# Editing a minibinder against a Nanoarchaeota nucleotidyltransferase domain

The starting design was an 80-residue helical minibinder set against a polymerase beta nucleotidyltransferase domain-containing protein from Nanoarchaeota. All structures and outcomes here are model predictions, and experiments might show something different.

Target sequence: MEMDRRAIEIARKIKENLEKKGIKIEKIILFGSRAKENYKKESDYDFIIVSKDFKDIPIFRRMEMVLDIKEDIDVICLTPEEFEREKNFLGSIVSYALKEGIEIKL

Starting binder: SLRAEINALLAEFQAKFDKSDGSDKSLRELLTVFSQAVKKVKQLENPAEPSVPLQVAFNKLRRAAKNHPKIIEGIRTALQ

Predicted starting complex, target first:
Amino acid sequence: MEMDRRAIEIARKIKENLEKKGIKIEKIILFGSRAKENYKKESDYDFIIVSKDFKDIPIFRRMEMVLDIKEDIDVICLTPEEFEREKNFLGSIVSYALKEGIEIKL
Amino acid sequence: SLRAEINALLAEFQAKFDKSDGSDKSLRELLTVFSQAVKKVKQLENPAEPSVPLQVAFNKLRRAAKNHPKIIEGIRTALQ
């Protein structure tokens, strides 16, 4: 399956923006319709960002860090521990992303 | 409890989001509920708790409000 080049470009922008703020990204997962065959051209990009550097950062600060990203994207920011916990819940976004998502290697 | 209050606010957010017509009025209502949820999360003993439902609400509101700059600034204010 050919990777959406726009998804890679957006992932690079997310990585750059967060690294400037001291967040080293360990994993980026594209999920939702853009990770599947049936996406529409207007579809949103959905990402899960995993970094241990989120550990001491309140959730409202994590959201603030990504608010200014101009692309029409959804971002969920988790630590590795939070990511592992969420993947074990049926119906969780993480569980869903692991079944249908694509890890983007940068 | 504080967690129960947060969960109730997020349920209210989802219900209003499902009924939203995308109008400025409906988005201001969503921002109000979102802001209340954020204020409660700031009171948690561990405000770094991942609150995936709050992040989902954030993304829904931000996306719906992409053409509403004053709503986006309202989100920023709520997060500060």

The binder's third and fourth helices lay across a greasy face of a target helix, with binder Leu54, Phe58, Ile75 and Leu79 covering target Phe60, Met63, Val66 and Leu67. Alongside, binder Gln55, Asn59 and Arg62 hydrogen-bonded to the backbone of a target strand, at Cys77, Val75 and Ile73 respectively. Binder Arg63, Lys66 and Arg76 paired with aspartates at the rim, and the loop around binder Pro47 met the backbone of target Ile59.

Each mutant was made from the best design so far, the parent, and compared with it.

## p.Ala48Ser and p.Arg62Lys

With p.Ala48Ser and p.Arg62Lys, the modelled interface improved. Binder Lys62 did what the arginine had done, resting on target Leu67 and hydrogen-bonding to the backbone of target Ile73. In the binder loop, Ser48 only grazed the target, and the backbone bonds from positions 47 and 48 were lost. The gain may have come indirectly, since binder Arg63 added a salt bridge to target Asp72 and binder Gln80 a hydrogen bond to target Glu64. Both edits were carried forward.

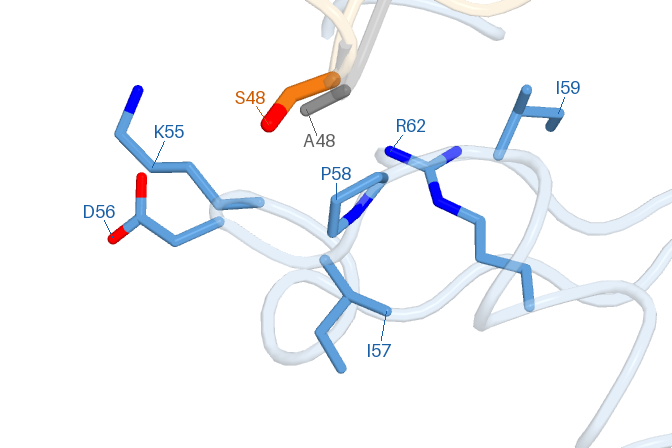
The p.Ala48Ser site beside target Lys55 to Ile59 and Arg62, with the old side chain gray, the new one orange and target residues blue. Dashes in these pictures mark polar contacts in a single prediction; a bond that most other predictions lack is treated as absent in the text.

## p.Leu54Val and p.Leu79Tyr

Combining p.Leu54Val and p.Leu79Tyr gave a far poorer predicted binder. Both leucines had covered target Met63, and neither replacement did: the short valine met target Phe60 instead, while the tyrosine kept target Phe60 and Glu64. Binder Phe34 also left that methionine, so uncovering the middle of the hydrophobic face is a plausible cause.

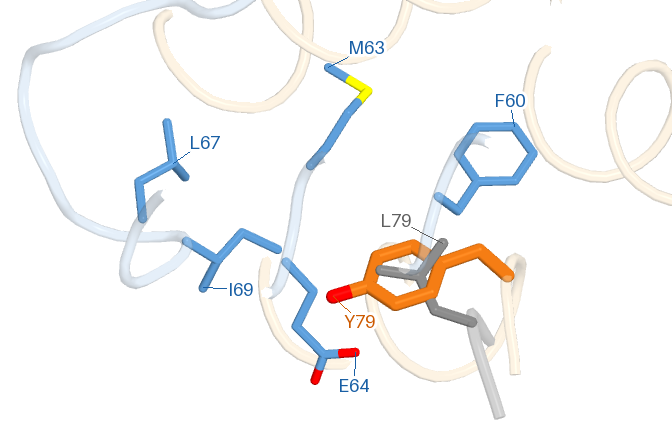
The p.Leu79Tyr site with target Phe60, Met63, Glu64, Leu67 and Ile69.

## p.Glu49Val and p.Ile75Phe

The mutant carrying p.Glu49Val and p.Ile75Phe ranked much lower. Binder position 49 gave up only a glancing contact with target Ile59, and binder Phe75 sat on target Leu67 as the isoleucine had. Binder Gln80 lost its bond to target Glu64, but the contacts hardly explain so large a drop.

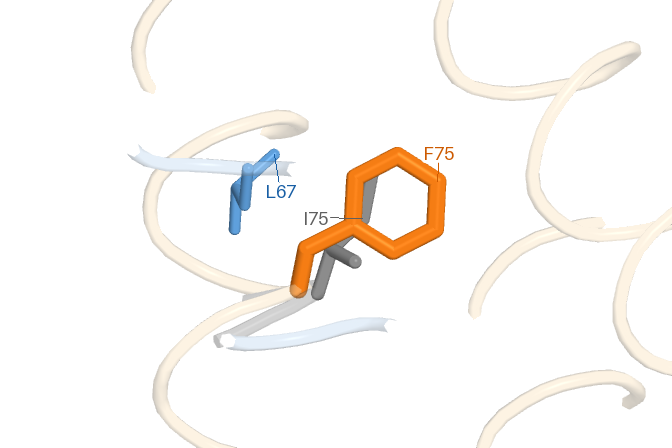
The p.Ile75Phe site with target Leu67.

## p.Ser51Gly and p.Leu54Phe

After p.Ser51Gly and p.Leu54Phe, predicted binding was improved. Where binder Leu54 had reached only target Met63, the phenylalanine spanned target Ile59, Phe60 and Met63, a broad nonpolar patch well suited to a ring. Binder Gly51, like the serine, just brushed target Ile59. Nearby, binder Pro47 regained its backbone bond to that isoleucine, and binder Ser48 hydrogen-bonded to target Glu82. The ring is the more obvious explanation, although glycine may have let the loop settle. This mutant became the parent.

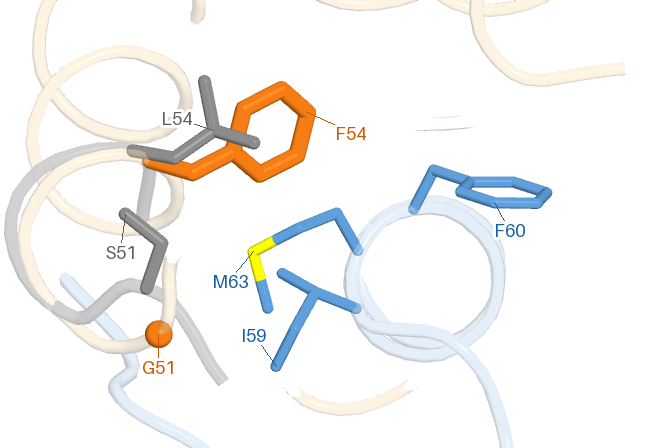
The p.Leu54Phe and p.Ser51Gly sites with target Ile59, Phe60 and Met63.

## p.Gln55Leu and p.Lys66Arg

The predicted effect of p.Gln55Leu with p.Lys66Arg was strongly negative. Binder Gln55 had fitted among target Ile59, Met63, Ile76 and Cys77, with its amide bonded to the cysteine's backbone. Leucine cannot make that bond and retained only a slight touch on the methionine, while binder Pro47 and Ser48 lost their hydrogen bonds too. Binder Arg66 preserved the salt bridge to target Asp72, so suspicion falls mainly on position 55.

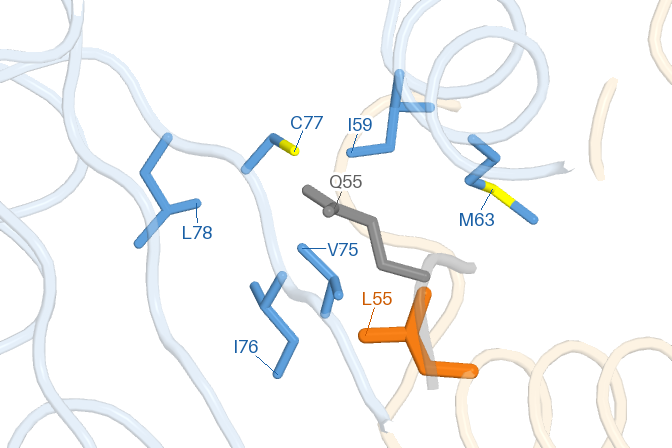
The p.Gln55Leu site with target Ile59, Met63 and Val75 to Leu78.

## p.Ser48Glu and p.Lys66Arg

When p.Ser48Glu accompanied p.Lys66Arg, predicted binding was essentially unchanged, and the parent was retained. Binder Glu48 traded the serine's bonds to target Arg62 and Glu82 for bonds to the backbone of target Asp56 and Ile57, at the price of lying near the aspartate's like charge. Binder Arg66 again paired with target Asp72, suggesting that either basic residue can serve there.

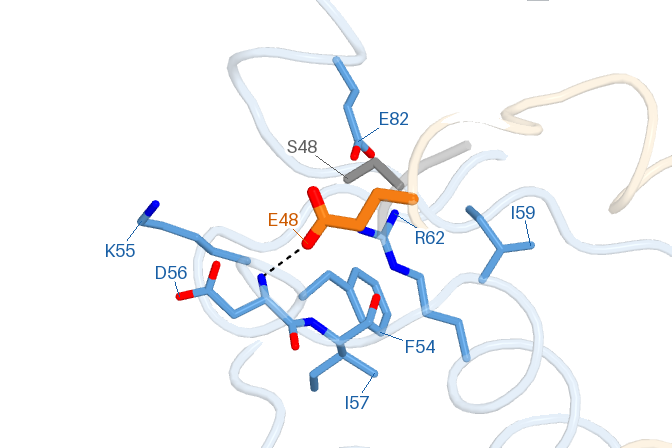
The p.Ser48Glu site with target Phe54 to Ile57, Ile59, Arg62 and Glu82.

## p.Pro47Ala and p.Lys62Pro

The modelled interface deteriorated with p.Pro47Ala and p.Lys62Pro. Binder Pro47 had lain against target Asp56 and Pro58, and binder Lys62 against target Leu67, but neither replacement held a stable contact. The binder shifted, bringing its Glu49 to target Glu82, Arg85 and Glu86. Proline lacks the backbone NH that a helix uses, so it may have disturbed the third helix.

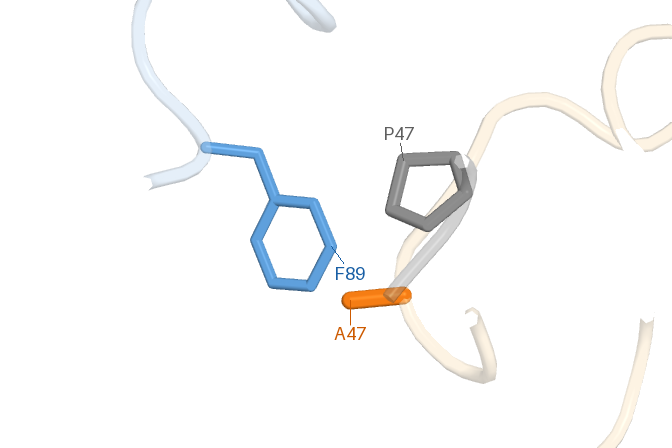
The p.Pro47Ala site with target Phe89, the old binder being laid onto the new pose.

## p.Lys42Met and p.Arg76Lys

Introducing p.Lys42Met and p.Arg76Lys produced a poorer predicted binder. Binder Met42 stayed on target Phe60, and binder Lys76 on target Leu67, but the arginine's salt bridge to target Asp68 disappeared. Lysine has the same charge with less reach, which may matter at this rim.

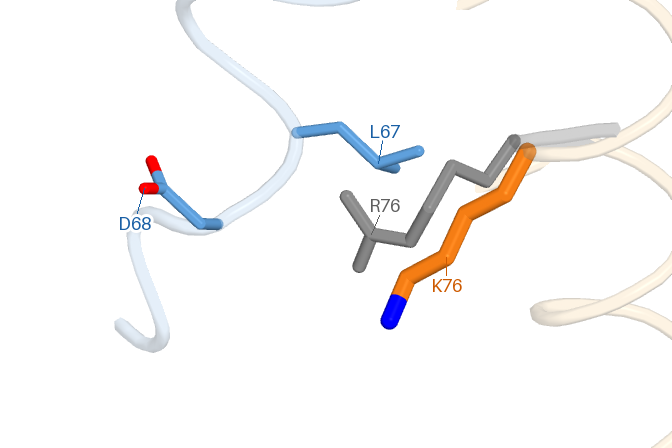
The p.Arg76Lys site with target Leu67 and Asp68.

## p.Lys62Ile and p.Arg63His

With p.Lys62Ile and p.Arg63His, predicted binding was reduced. Binder Arg63 had formed salt bridges with target Asp44, Asp72 and Asp74. Histidine, shorter and mostly neutral, touched the first and hydrogen-bonded to the second, probably a weak answer to such concentrated negative charge. Binder Ile62 still met target Leu67, although binder Ile75 no longer did.

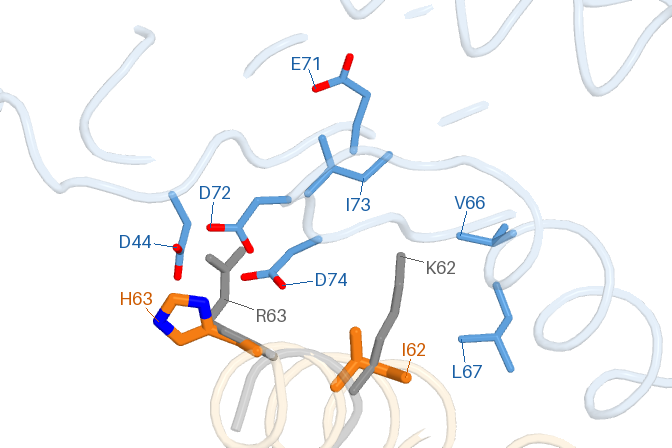
The p.Arg63His and p.Lys62Ile sites with target Asp44, Val66, Leu67 and Glu71 to Asp74.

## p.Phe58Trp and p.Gln80Glu

Together, p.Phe58Trp and p.Gln80Glu ranked far below the parent. Binder Trp58 covered target Met63, Val66 and Leu67 as before, but binder Ile75 came off that leucine and binder Leu79 off the methionine, as though the larger ring had propped the fourth helix away. At the binder's terminus, Glu80 also lost the backbone bond to target Arg61.

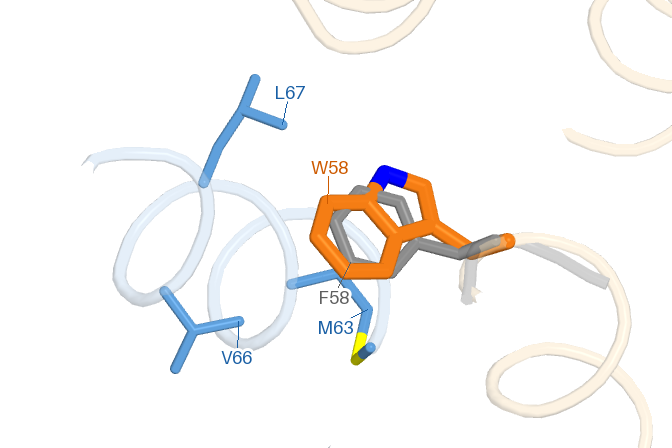
The p.Phe58Trp site with target Met63, Val66 and Leu67.

## p.Glu49Ser and p.Lys62Phe

For p.Glu49Ser with p.Lys62Phe, the predicted effect was negative. Binder Ser49 lost a marginal contact with target Ile59, and neighbouring Ser48 its bond to target Glu82. Binder Phe62 took the lysine's place on target Leu67, while binder Ile75 again lost hold of it. A nonpolar replacement at position 62 may have unsettled the packing around this shared leucine.

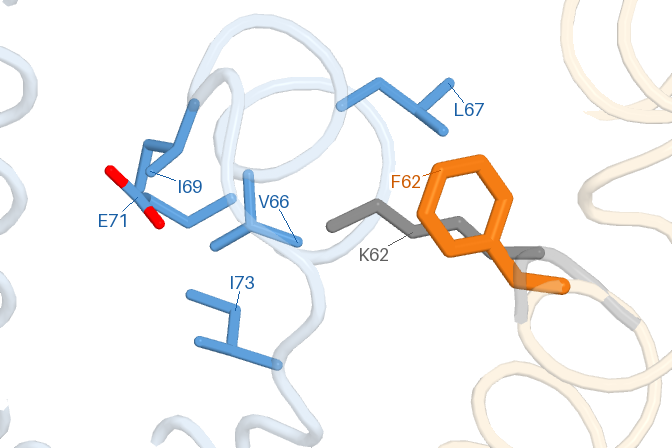
The p.Lys62Phe site with target Val66, Leu67, Ile69, Glu71 and Ile73.

## p.Lys62Val and p.Arg76Leu

The pair p.Lys62Val and p.Arg76Leu made the modelled interface deteriorate sharply. Both new side chains touched target Leu67, but leucine could not replace the salt bridge to target Asp68, and binder Ile75 and Leu79 slipped off target Leu67 and Met63, respectively. Removing positive charge beside an acidic loop probably added to the cost of looser packing.

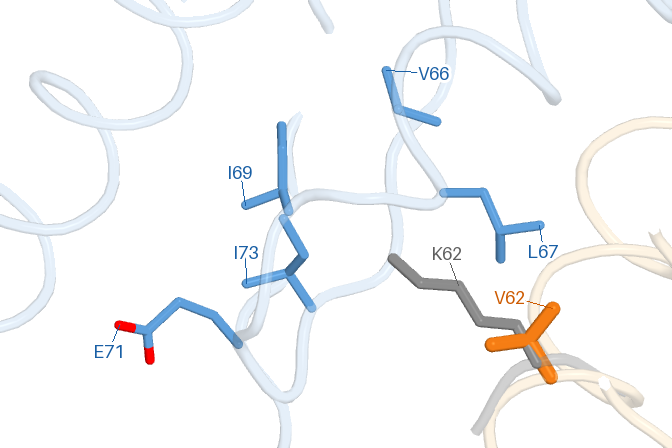
The p.Lys62Val site with target Val66, Leu67, Ile69, Glu71 and Ile73.

## p.Pro47Phe and p.Gln55Met

A poorer predicted binder came from p.Pro47Phe and p.Gln55Met. Binder Met55 kept the glutamine's packing but not its bond to the backbone of target Cys77, suggesting that filling the space was not enough. However, binder Phe47 also lost the proline's contacts, and binder Phe54 left target Phe60, so the causes cannot be separated.

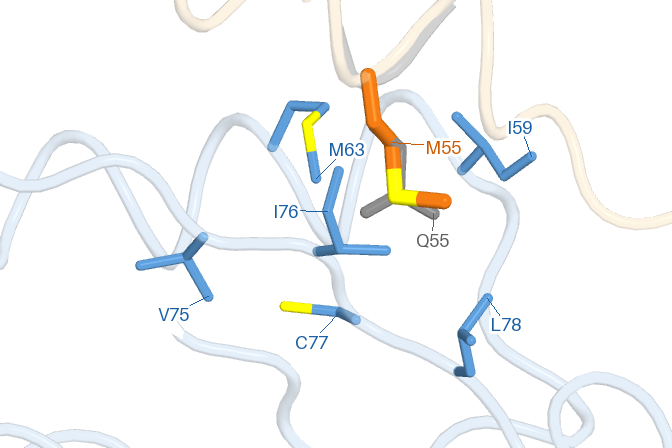
The p.Gln55Met site with target Ile59, Met63 and Val75 to Leu78.

## p.Pro47Leu and p.Ile75Trp

Predicted binding was greatly reduced by p.Pro47Leu with p.Ile75Trp. Binder Leu47 reproduced the proline's contacts, and binder Trp75 stayed on target Leu67. Around them, binder Phe54 lost target Met63, binder Lys62 lost target Leu67, and binder Arg76 lost its bridge to target Asp68. Given the earlier result with phenylalanine, position 75 may have too little room for an aromatic ring.

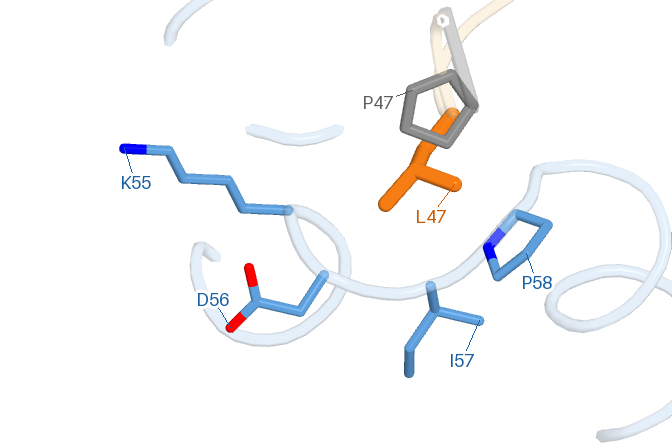
The p.Pro47Leu site with target Lys55 to Pro58.

## p.Pro47Asn and p.Ile72Leu

The mutant with p.Pro47Asn and p.Ile72Leu ranked about level with the parent, which stayed in place. Binder Leu72, like the isoleucine, only skimmed target Leu67. Binder Asn47 made no lasting contact, and binder Ser48 lost its bond to target Glu82. These loop contacts therefore seemed dispensable, which points toward the partner edits in the earlier position 47 mutants.

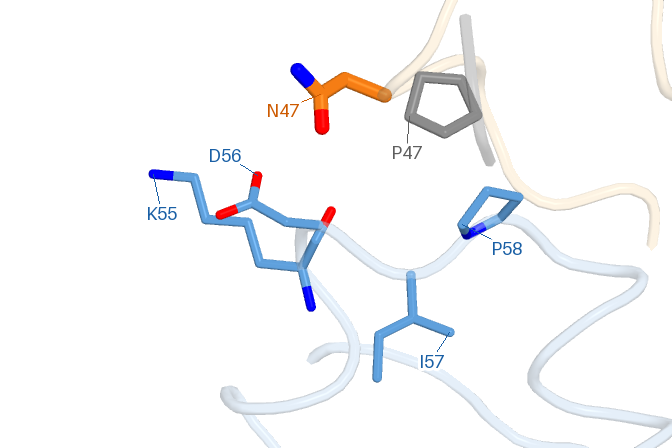
The p.Pro47Asn site with target Lys55 to Pro58.

## p.Phe54Asn and p.Gln80Val

On making p.Phe54Asn and p.Gln80Val, the modelled interface deteriorated severely. The small, polar asparagine scarcely reached target Met63 and abandoned target Ile59 and Phe60, consistent with a need for nonpolar bulk at binder position 54. Binder Val80 lost the backbone bond to target Arg61, which may also have contributed.

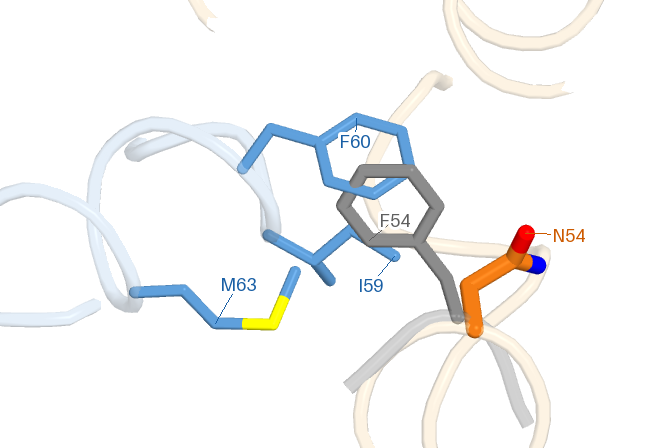
The p.Phe54Asn site with target Ile59, Phe60 and Met63.

## p.Gln55Ile and p.Lys62Trp

With p.Gln55Ile and p.Lys62Trp, the design ranked much lower. Binder Ile55 kept target Ile59 and Ile76 but lost target Met63 and Cys77, including the hydrogen bond that leucine and methionine had also failed to supply. Binder Trp62 remained on target Leu67, while binder Phe54 came off target Phe60. The missing amide is a likely contributor, though the bulky tryptophan may share the blame.

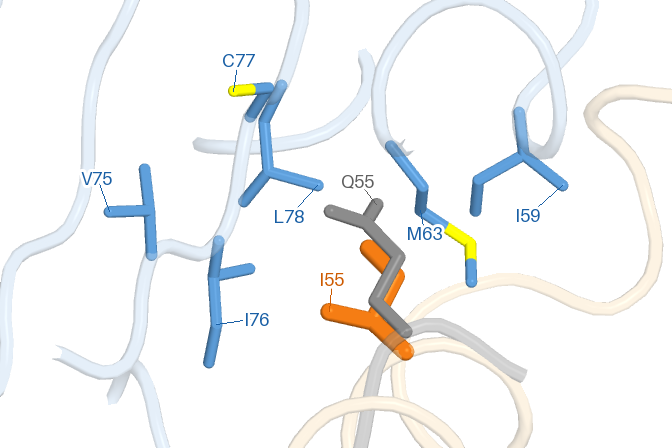
The p.Gln55Ile site with target Ile59, Met63 and Val75 to Leu78.

## The final design and what the target wants

The best design carried p.Ala48Ser, p.Ser51Gly, p.Leu54Phe and p.Arg62Lys. It ranked higher than the start, and its interface was predicted with confidence.

Final binder: SLRAEINALLAEFQAKFDKSDGSDKSLRELLTVFSQAVKKVKQLENPSEPGVPFQVAFNKLKRAAKNHPKIIEGIRTALQ

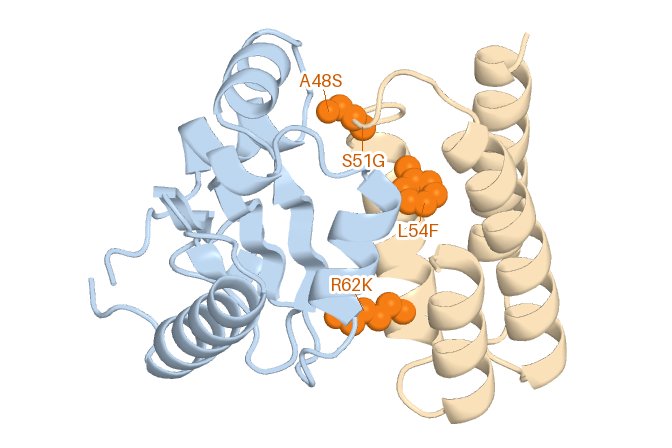
The whole final complex, with the target pale blue, the binder pale orange and side chains that differ from the start as orange spheres.

Because edits came in pairs, preferences at single positions remain inferences. The predictions favor close nonpolar coverage of target Ile59, Phe60, Met63, Val66 and Leu67, supplied by binder Phe54, Phe58, Ile75 and Leu79. Size matters: position 54 suits a phenyl ring over a small or polar side chain, whereas larger aromatics at 58, 75 and 79 appeared only in far poorer predicted binders.

Beside that patch, the predictions favor amides that bond to the target strand's backbone, namely binder Gln55 and the unedited Asn59. The acidic rim calls for positive charge: binder Arg63 for target Asp44, Asp72 and Asp74, binder Arg76 for target Asp68, and lysine or arginine at binder position 66 for target Asp72. Binder position 62 fared best as lysine, while loop positions 47 and 48 appeared more forgiving. The changes to avoid are hydrophobic replacements at binder positions 55 and 62, proline within the third helix, shorter substitutes for the rim arginines, and anything that uncovers target Met63.